Refining a Minibinder Against UPF0102 Protein KHX55_00645, One Round at a Time

Target, UPF0102 protein KHX55_00645 from Pseudomonadota: MNNYHAGHFAEKIARWFLFFKGYRLIAQNYITGRGTNAGEVDLIVCRGKTLVFVEVKKRSSPERAAYAVLPAQQRRIRRAAEVFLAKHPQFKDYNIRFDAFLVCFPCRFLHLISVF
Starting binder, a 74-residue minibinder: EDIYDRLFNIFGKYIIKVLKKFFKKEKLKEIAKDLFSAFKKIFKENGIKISEEREKISEEDFFEFVEAIYDELQ

Predicted complex (target, then binder):
């Protein structure tokens, strides 16, 4: 399976898992800007008064190192959050959270809360 | 891990076991409906409720979820 199809698979898993846990999908594959100022996040969801930016990771192993969101990717996600919040002031009073969702098919699906 | 994570992973393994059996893809929608019913029953038995509104939406997402797993197993 190529990486493009793997990304879509993992995002479908994450969307369903998060929806079942009570999260509402706000945006998917949110991309803004270009170059070094580009922002990117896989899922934006909310539950209650918490808005969550979720990075979806597909890995071959459920080891702790597979959970890491690299600093470069963290910067892109935070940039996406900054732009999104500027454009959607209805969320200004929400708690902001950054999660990861790990898919290690077929053995593990794991929602990691507040990981950066 | 919370109870949602644990139950979801247990049910995911069950879905994979069911979908590894030989069958025509055209039956996938029926199988997904049966799996969704089993999923709701297991969560209800563990004290977890799903609202009626969320149940309607998650049926569509659940079929997409099952289809994604089926395609990944091919």
């Amino acid at each position: 399976m190529n990486n493009y199809h793997a990304g879509h698979f993992a995002e479908k898993i994450a969307r369903w898992f998060l929806f079942f846990k009570g999260y509402r999908l706000i945006a998917q594959n949110y991309i803004t800007g270009r170059g070094t100022n580009a922002g990117e996040v896989d899922l934006i969801v909310c539950r209650g008064k918490t808005l969550v930016f979720v990075e979806v990771k597909k890995r071959s192993s459920p080891e702790r190192a597979a959970y890491a969101v690299l600093p470069a990717q963290q910067r892109r996600i935070r940039r996406a959050a900054e732009v999104f919040l500027a454009k959607h002031p209805q969320f200004k009073d929400y708690n902001i959270r950054f999660d990861a969702f790990l898919v290690c098919f077929p053995c593990r699906f794991l929602h990691l809360i507040s990981v950066f | 891990e919370d109870i949602y994570d644990r139950l979801f992973n247990i049910f995911g393994k069950y879905i994979i076991k069911v979908l590894k059996k030989f069958f025509k893809k055209e039956k996938l929608k029926e199988i997904a409906k049966d799996l969704f019913s089993a999923f709701k029953k297991i969560f209800k038995e563990n004290g977890i409720k799903i609202s009626e509104e969320r149940e309607k939406i998650s049926e569509e997402d659940f079929f997409e979820f099952v289809e994604a797993i089926y395609d990944e197993l091919q």

The site on the target is rich in aromatic residues. F9, W16, F17, F19 and F20 lie on helices, F105 on a loop and F109 on a strand. Positive charges surround them, including K12, K21, R47 and R108. The binder is a bundle of three helices. In the starting model, helix 1 lay against F17, F109 and F105, helix 2 against W16 and F20, and helix 3 along F9, I13, W16 and F19. All the structures and binding changes described here came from a computational model; none was observed in an experiment.

Each round mutated the best design so far, called the parent. A variant predicted to improve on it became the next parent; otherwise the parent stayed.

Round 1. The mutations were I57T and E72D, both on helix 3. I57 packed against the target's F19, while E72 lay against F9 and F105 and formed a salt bridge with K58. The double mutant was predicted to bind more weakly, so the parent stayed. The model placed neither new side chain reliably. Both were shorter than the originals, which may have cost contact, but the pair cannot be separated.

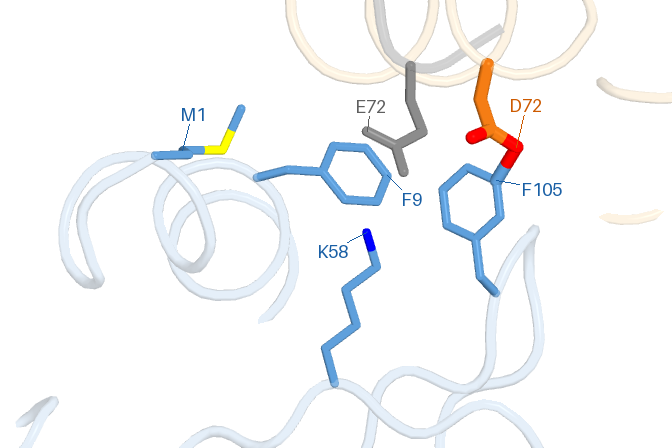
Close-up of E72D near target residues M1, F9, K58 and F105, with the old side chain gray, the new one orange and the target's residues blue. In every panel, a dashed line is a polar contact in that particular model; the discussion ignores those that don't recur across predictions.

Round 2. F8Y, on helix 1, was combined with R54Q and E64Q on helix 3. F8 sat among the target's W16, F17 and F109, R54 packed on F19, and E64 formed a salt bridge with R15. The variant underperformed the parent in silico and was dropped. Its new contacts could not be modelled with confidence. One possible reason is the loss of two charges, but any of the three mutations could be responsible.

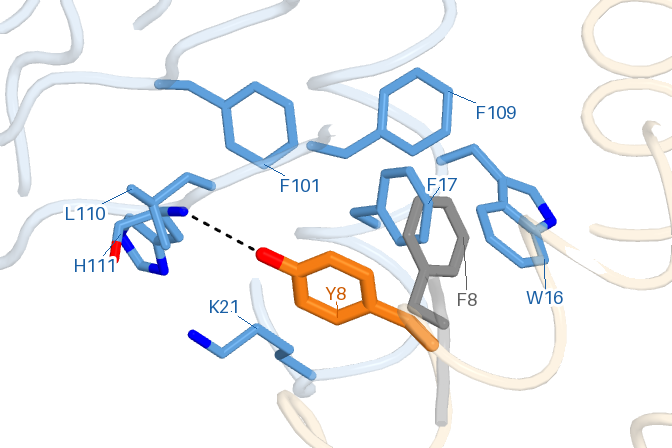
Close-up of F8Y, with target residues including W16, F17, K21 and F109.

Round 3. E64D shortened a helix 3 acid while keeping its negative charge. E64 had a salt bridge with the target's R15. The change was predicted to be neutral, and the parent stayed. D64 lost the salt bridge and only grazed K12, which suggests that the link to R15 had contributed little.

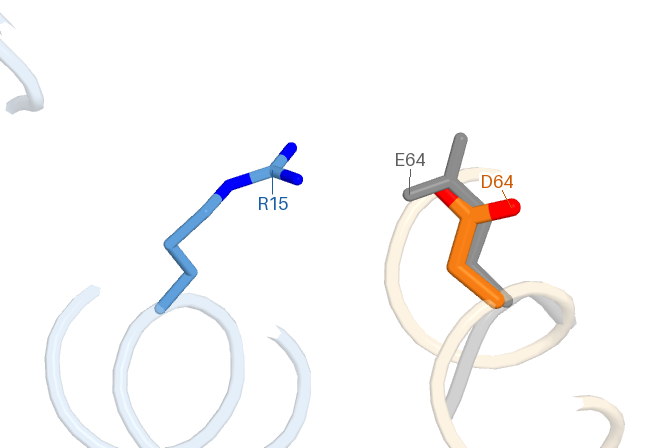
Close-up of E64D, with target residue R15.

Round 4. I48F changed a loop residue that made no steady contact with the target, and D61E lengthened a helix 3 acid that formed a salt bridge with R15. The pair was predicted to bind more tightly and became the parent. E61 kept the salt bridge and also packed on W16, while F48 made slight contact with F20. Elsewhere, the binder's Y4 gained packing on F17 and a hydrogen bond to its backbone. The greater reach of E61 may have helped, though I48F could share the credit.

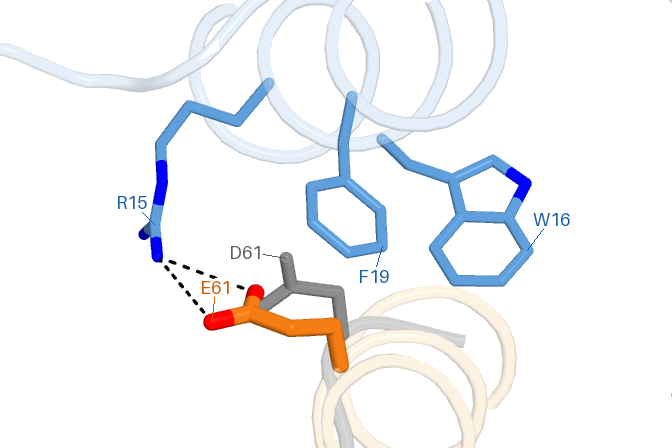
Close-up of D61E, with target residues R15, W16 and F19.

Round 5. Y4A removed a large aromatic side chain from helix 1, and R54E reversed a charge on helix 3. Y4 packed on the target's F17, F20 and K21 and hydrogen-bonded to the backbone of F17; R54 packed on F19 and G22 and hydrogen-bonded to the backbone of F19. The variant was predicted to bind worse, and the parent stayed. A4 kept only a slight touch on K21. E54 still packed on F19 and gained a salt bridge with R24, so the new ion pair evidently did not make up for the other losses.

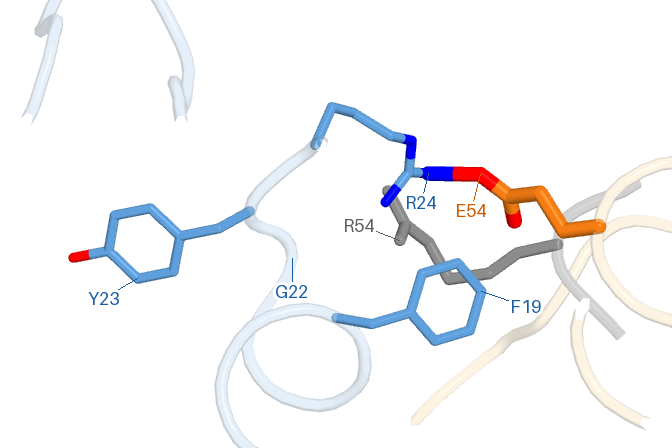
Close-up of R54E, with target residues F19, G22, Y23 and R24.

Round 6. Three mutations came together: G12F on helix 1, N46L on helix 2 and A68D on helix 3. G12 scarcely reached the target's F109, N46 had no steady contact, and A68 packed on F9 and K12. The triple mutant was predicted to stabilize the complex and became the parent. F12 packed on F105 and F109, L46 packed on F20, and D68 added a salt bridge with K12. More hydrophobic contact and a matched charge offer a plausible reason, but their shares are unknown. Y4 lost its contacts with F17 and F20.

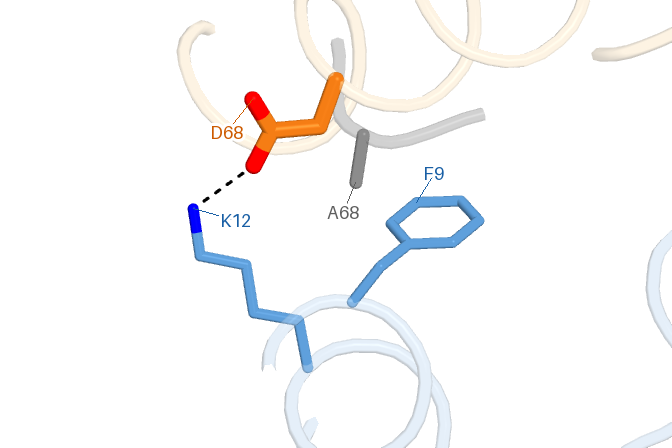
Close-up of A68D, with target residues F9 and K12.

Round 7. S58T was tested alone on helix 3, where S58 made only faint contact with the target's W16. The mutant outperformed its parent in silico and replaced it. T58 packed on both W16 and F19, probably because threonine carries an extra methyl group.

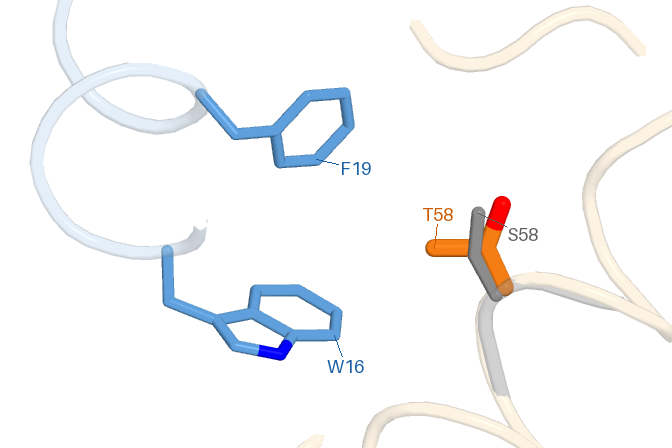
Close-up of S58T, with target residues W16 and F19.

Round 8. K13R and Y14K were made on helix 1. K13 only brushed the target's C107, and Y14 had no steady contact. Binding was predicted to stay about the same, so the parent was kept. R13 touched C107 just as lightly and K14 touched nothing, in keeping with two positions at the margin of the interface.

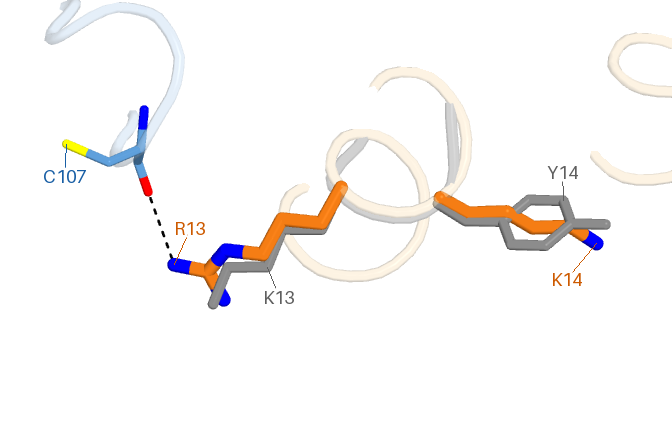
Close-up of K13R and Y14K, with target residue C107.

Round 9. N9Y and K13D, on helix 1, were joined by E61P on helix 3. N9 hydrogen-bonded to the backbone of the target's F109, K13 brushed C107, and E61 lightly touched W16. The variant was predicted to destabilize the complex severely, and the parent stayed. Y9 kept the hydrogen bond and also packed on F109, but E1 lost a salt bridge with R108 and I42 lost its packing on F20. Proline fits poorly within a helix, so E61P is a suspect, though not a proven one.

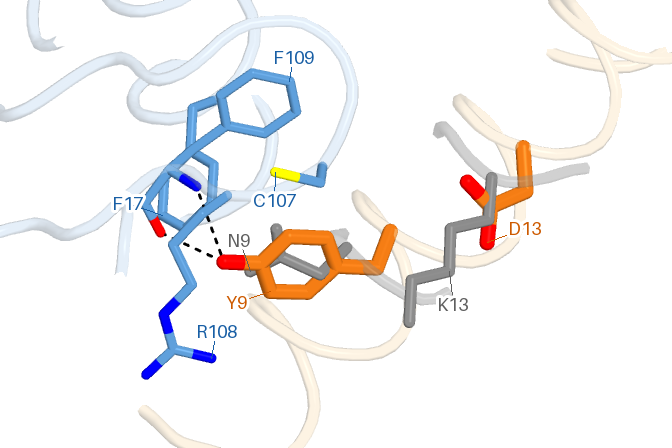
Close-up of N9Y and K13D, with target residues F17, C107, R108 and F109.

Round 10. F12Y added a hydroxyl group to the helix 1 aromatic that packed on the target's F105 and F109. On its own, this mutation was predicted to weaken binding, and the parent stayed. Y12 packed on C107 and F109 but no longer on F105, and N9 lost its hydrogen bond to the backbone of F109. The polar hydroxyl probably suited this greasy spot less well.

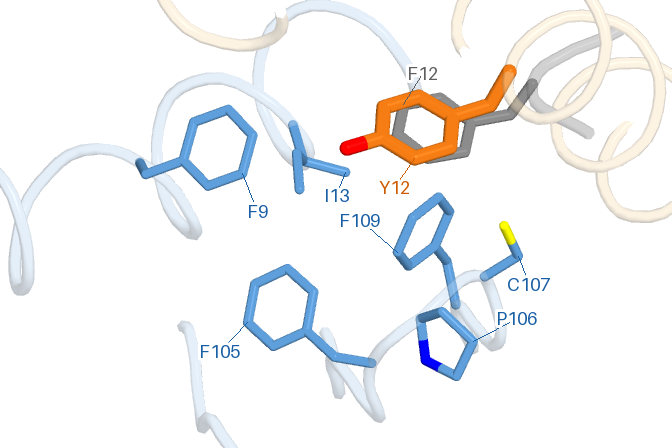
Close-up of F12Y, with target residues including F105, C107 and F109.

Round 11. S51P altered a loop residue with no steady contact with the target. The predicted binding barely moved, and the parent stayed. P51 made no contact either. Neighboring I50 lost its packing on F19, apparently at little cost.

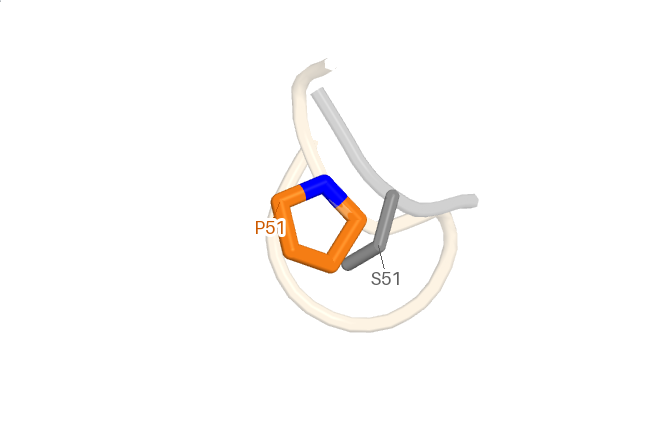
Close-up of S51P, with no target residue close enough to be drawn.

Round 12. V18L, on helix 1, was paired with I42K on helix 2. V18 had no steady contact, whereas I42 packed on the target's F20. The double mutant was predicted to bind more weakly, and the parent stayed. L18 still touched nothing, and K42 lost the contact with F20. Replacing a greasy side chain with a charged one is the likelier cause, though the two were not tested apart.

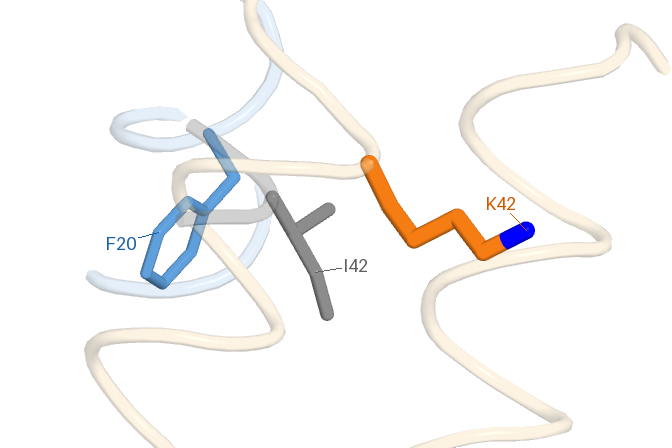
Close-up of I42K, with target residue F20.

Round 13. I57K and E64K placed two lysines on helix 3. In this parent, neither I57 nor E64 had a steady contact with the target. The variant performed on a par with the parent in silico, and the parent stayed. Neither lysine made contact, which fits the flat result.

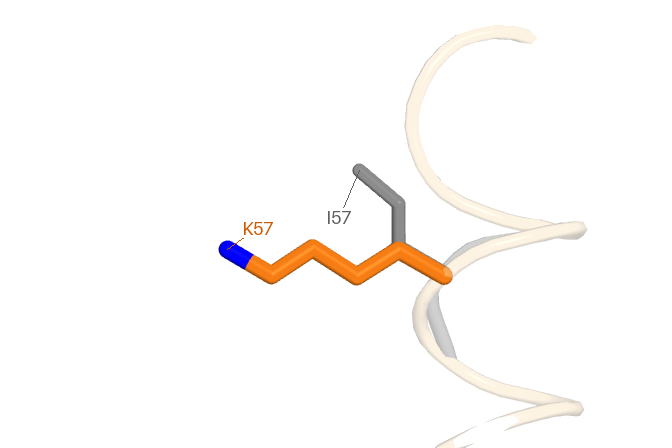
Close-up of I57K, with no target residue close enough to be drawn.

Round 14. E1Q removed a charge near the binder's start, and T58D added one on helix 3. E1 packed on the target's L110 and formed a salt bridge with R108; T58 packed on W16 and F19. The pair was predicted to bind far more weakly, and the parent stayed. Q1 kept only L110, and D58 kept only F19. Losing the R108 salt bridge and placing a charge beside aromatics could both have hurt.

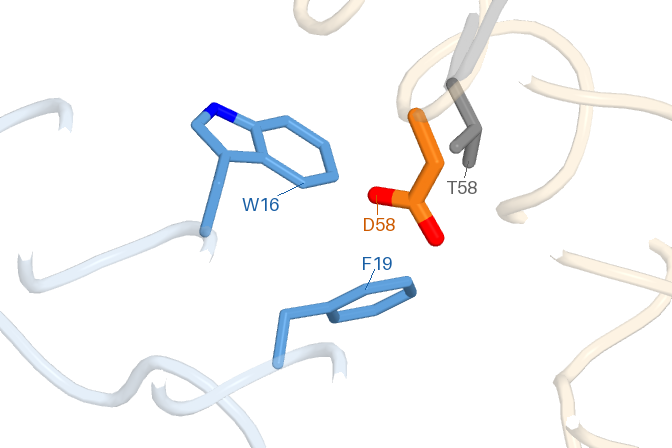
Close-up of T58D, with target residues W16 and F19.

Round 15. K13R returned, this time alone, at the helix 1 position that brushed the target's C107. Again the prediction was essentially unchanged, and the parent stayed. R13 had no steady contact, and swapping one positive side chain for another seemed to matter little here.

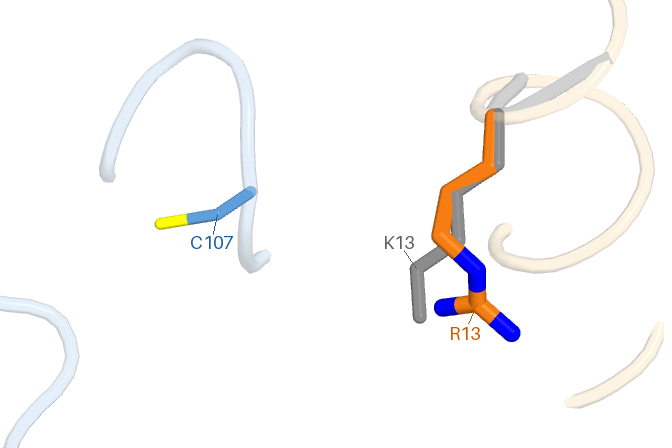
Close-up of K13R, with target residue C107.

Round 16. Y4A, on helix 1, was combined with F43K on helix 2. By now Y4 packed only on the target's K21, while F43 packed on F19 and F20. The variant was predicted to bind more tightly and became the parent. A4 only skimmed F20 and K21. K43 still packed on F19 and F20 and gained a hydrogen bond to the backbone of F19. Lysine's long chain may have allowed both, but Y4A's share is unresolved.

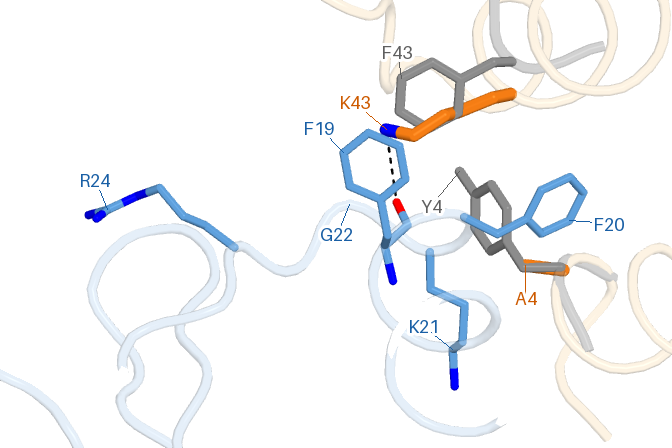
Close-up of F43K and Y4A, with target residues including F19, F20 and K21.

Round 17. D68R reversed a charge on helix 3, and I69E introduced one beside it. D68 packed on the target's F9 and formed a salt bridge with K12; I69 also packed on F9. The double mutant was predicted to bind much worse, and the parent stayed. No reliable placement emerged for either new side chain. An arginine facing K12 would set like charges together, a likely but unisolated cause.

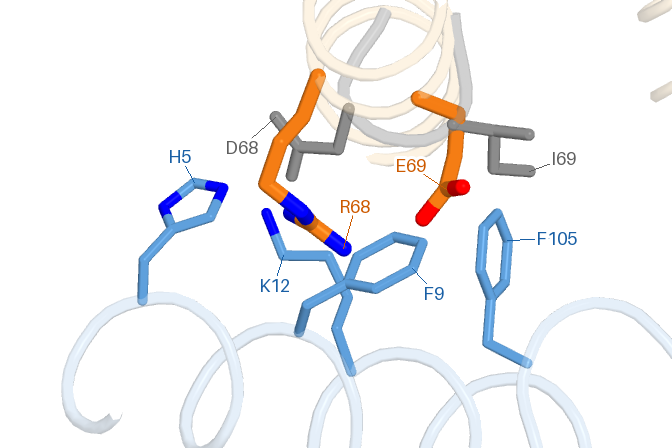
Close-up of I69E and D68R, with the variant laid onto the earlier design's pose, near target residues H5, F9, K12 and F105.

Round 18. D2S, F39M and F65Y touched all three regions of the interface. D2 had a salt bridge with the target's K21, F39 packed on W16, F19 and F20, and F65 packed on K12, I13 and W16. The triple mutant underperformed the parent in silico by a wide margin, and the parent stayed. The new contacts could not be modelled confidently. Loss of D2's charge may have contributed, but no single mutation can be blamed.

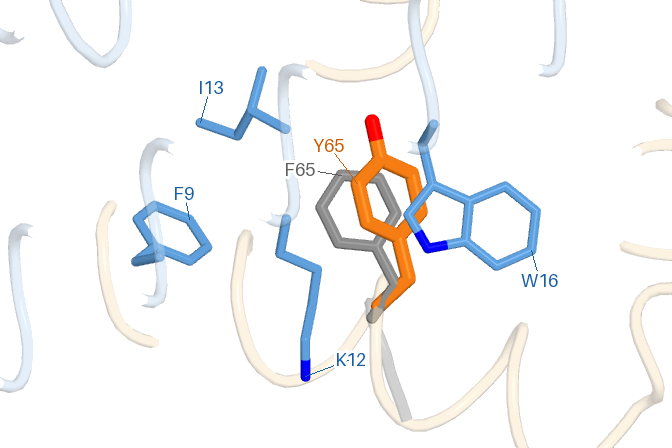
Close-up of F65Y, with the variant laid onto the earlier design's pose, near target residues F9, K12, I13 and W16.

The best design was therefore the parent set in round 16, predicted to bind far more tightly than the starting binder: EDIADRLFNIFFKYIIKVLKKFFKKEKLKEIAKDLFSAFKKIKKELGFKISEEREKITEEEFFEFVEDIYDELQ

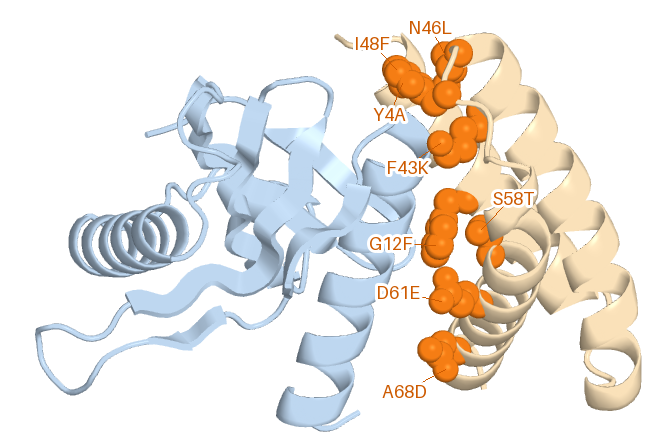
The whole final complex, with the target pale blue, the binder pale orange and the side chains that differ from the start shown as orange spheres.

What this target wants from a binder, according to the predictions, is a broad greasy face with charges placed around it. F8, F39, F62 and F65 cover W16 and its neighbors, while I42 and L46 pack on F20. F12 meets F105 and F109, and it has the clearest support, since tyrosine alone did worse there. Position 58 favored threonine over serine, also in a test of one mutation; aspartate appeared only in a poor pair.

Acids suit the positive rim: D2 and D5 pair with K21, and D68 with K12. Lysine worked at position 43, where it could still pack on F19 and F20, but not in the pair that placed it at 42. Positions 13, 51 and 64 tolerated some changes with little effect, so they offer less to gain.

The predictions advise against putting polar or charged groups where a side chain packs on aromatics, unless that packing survives. They also caution against giving up acids that face K12 or K21, and against proline within helix 3. Most of these warnings rest on combined mutations, so they are best tested one at a time.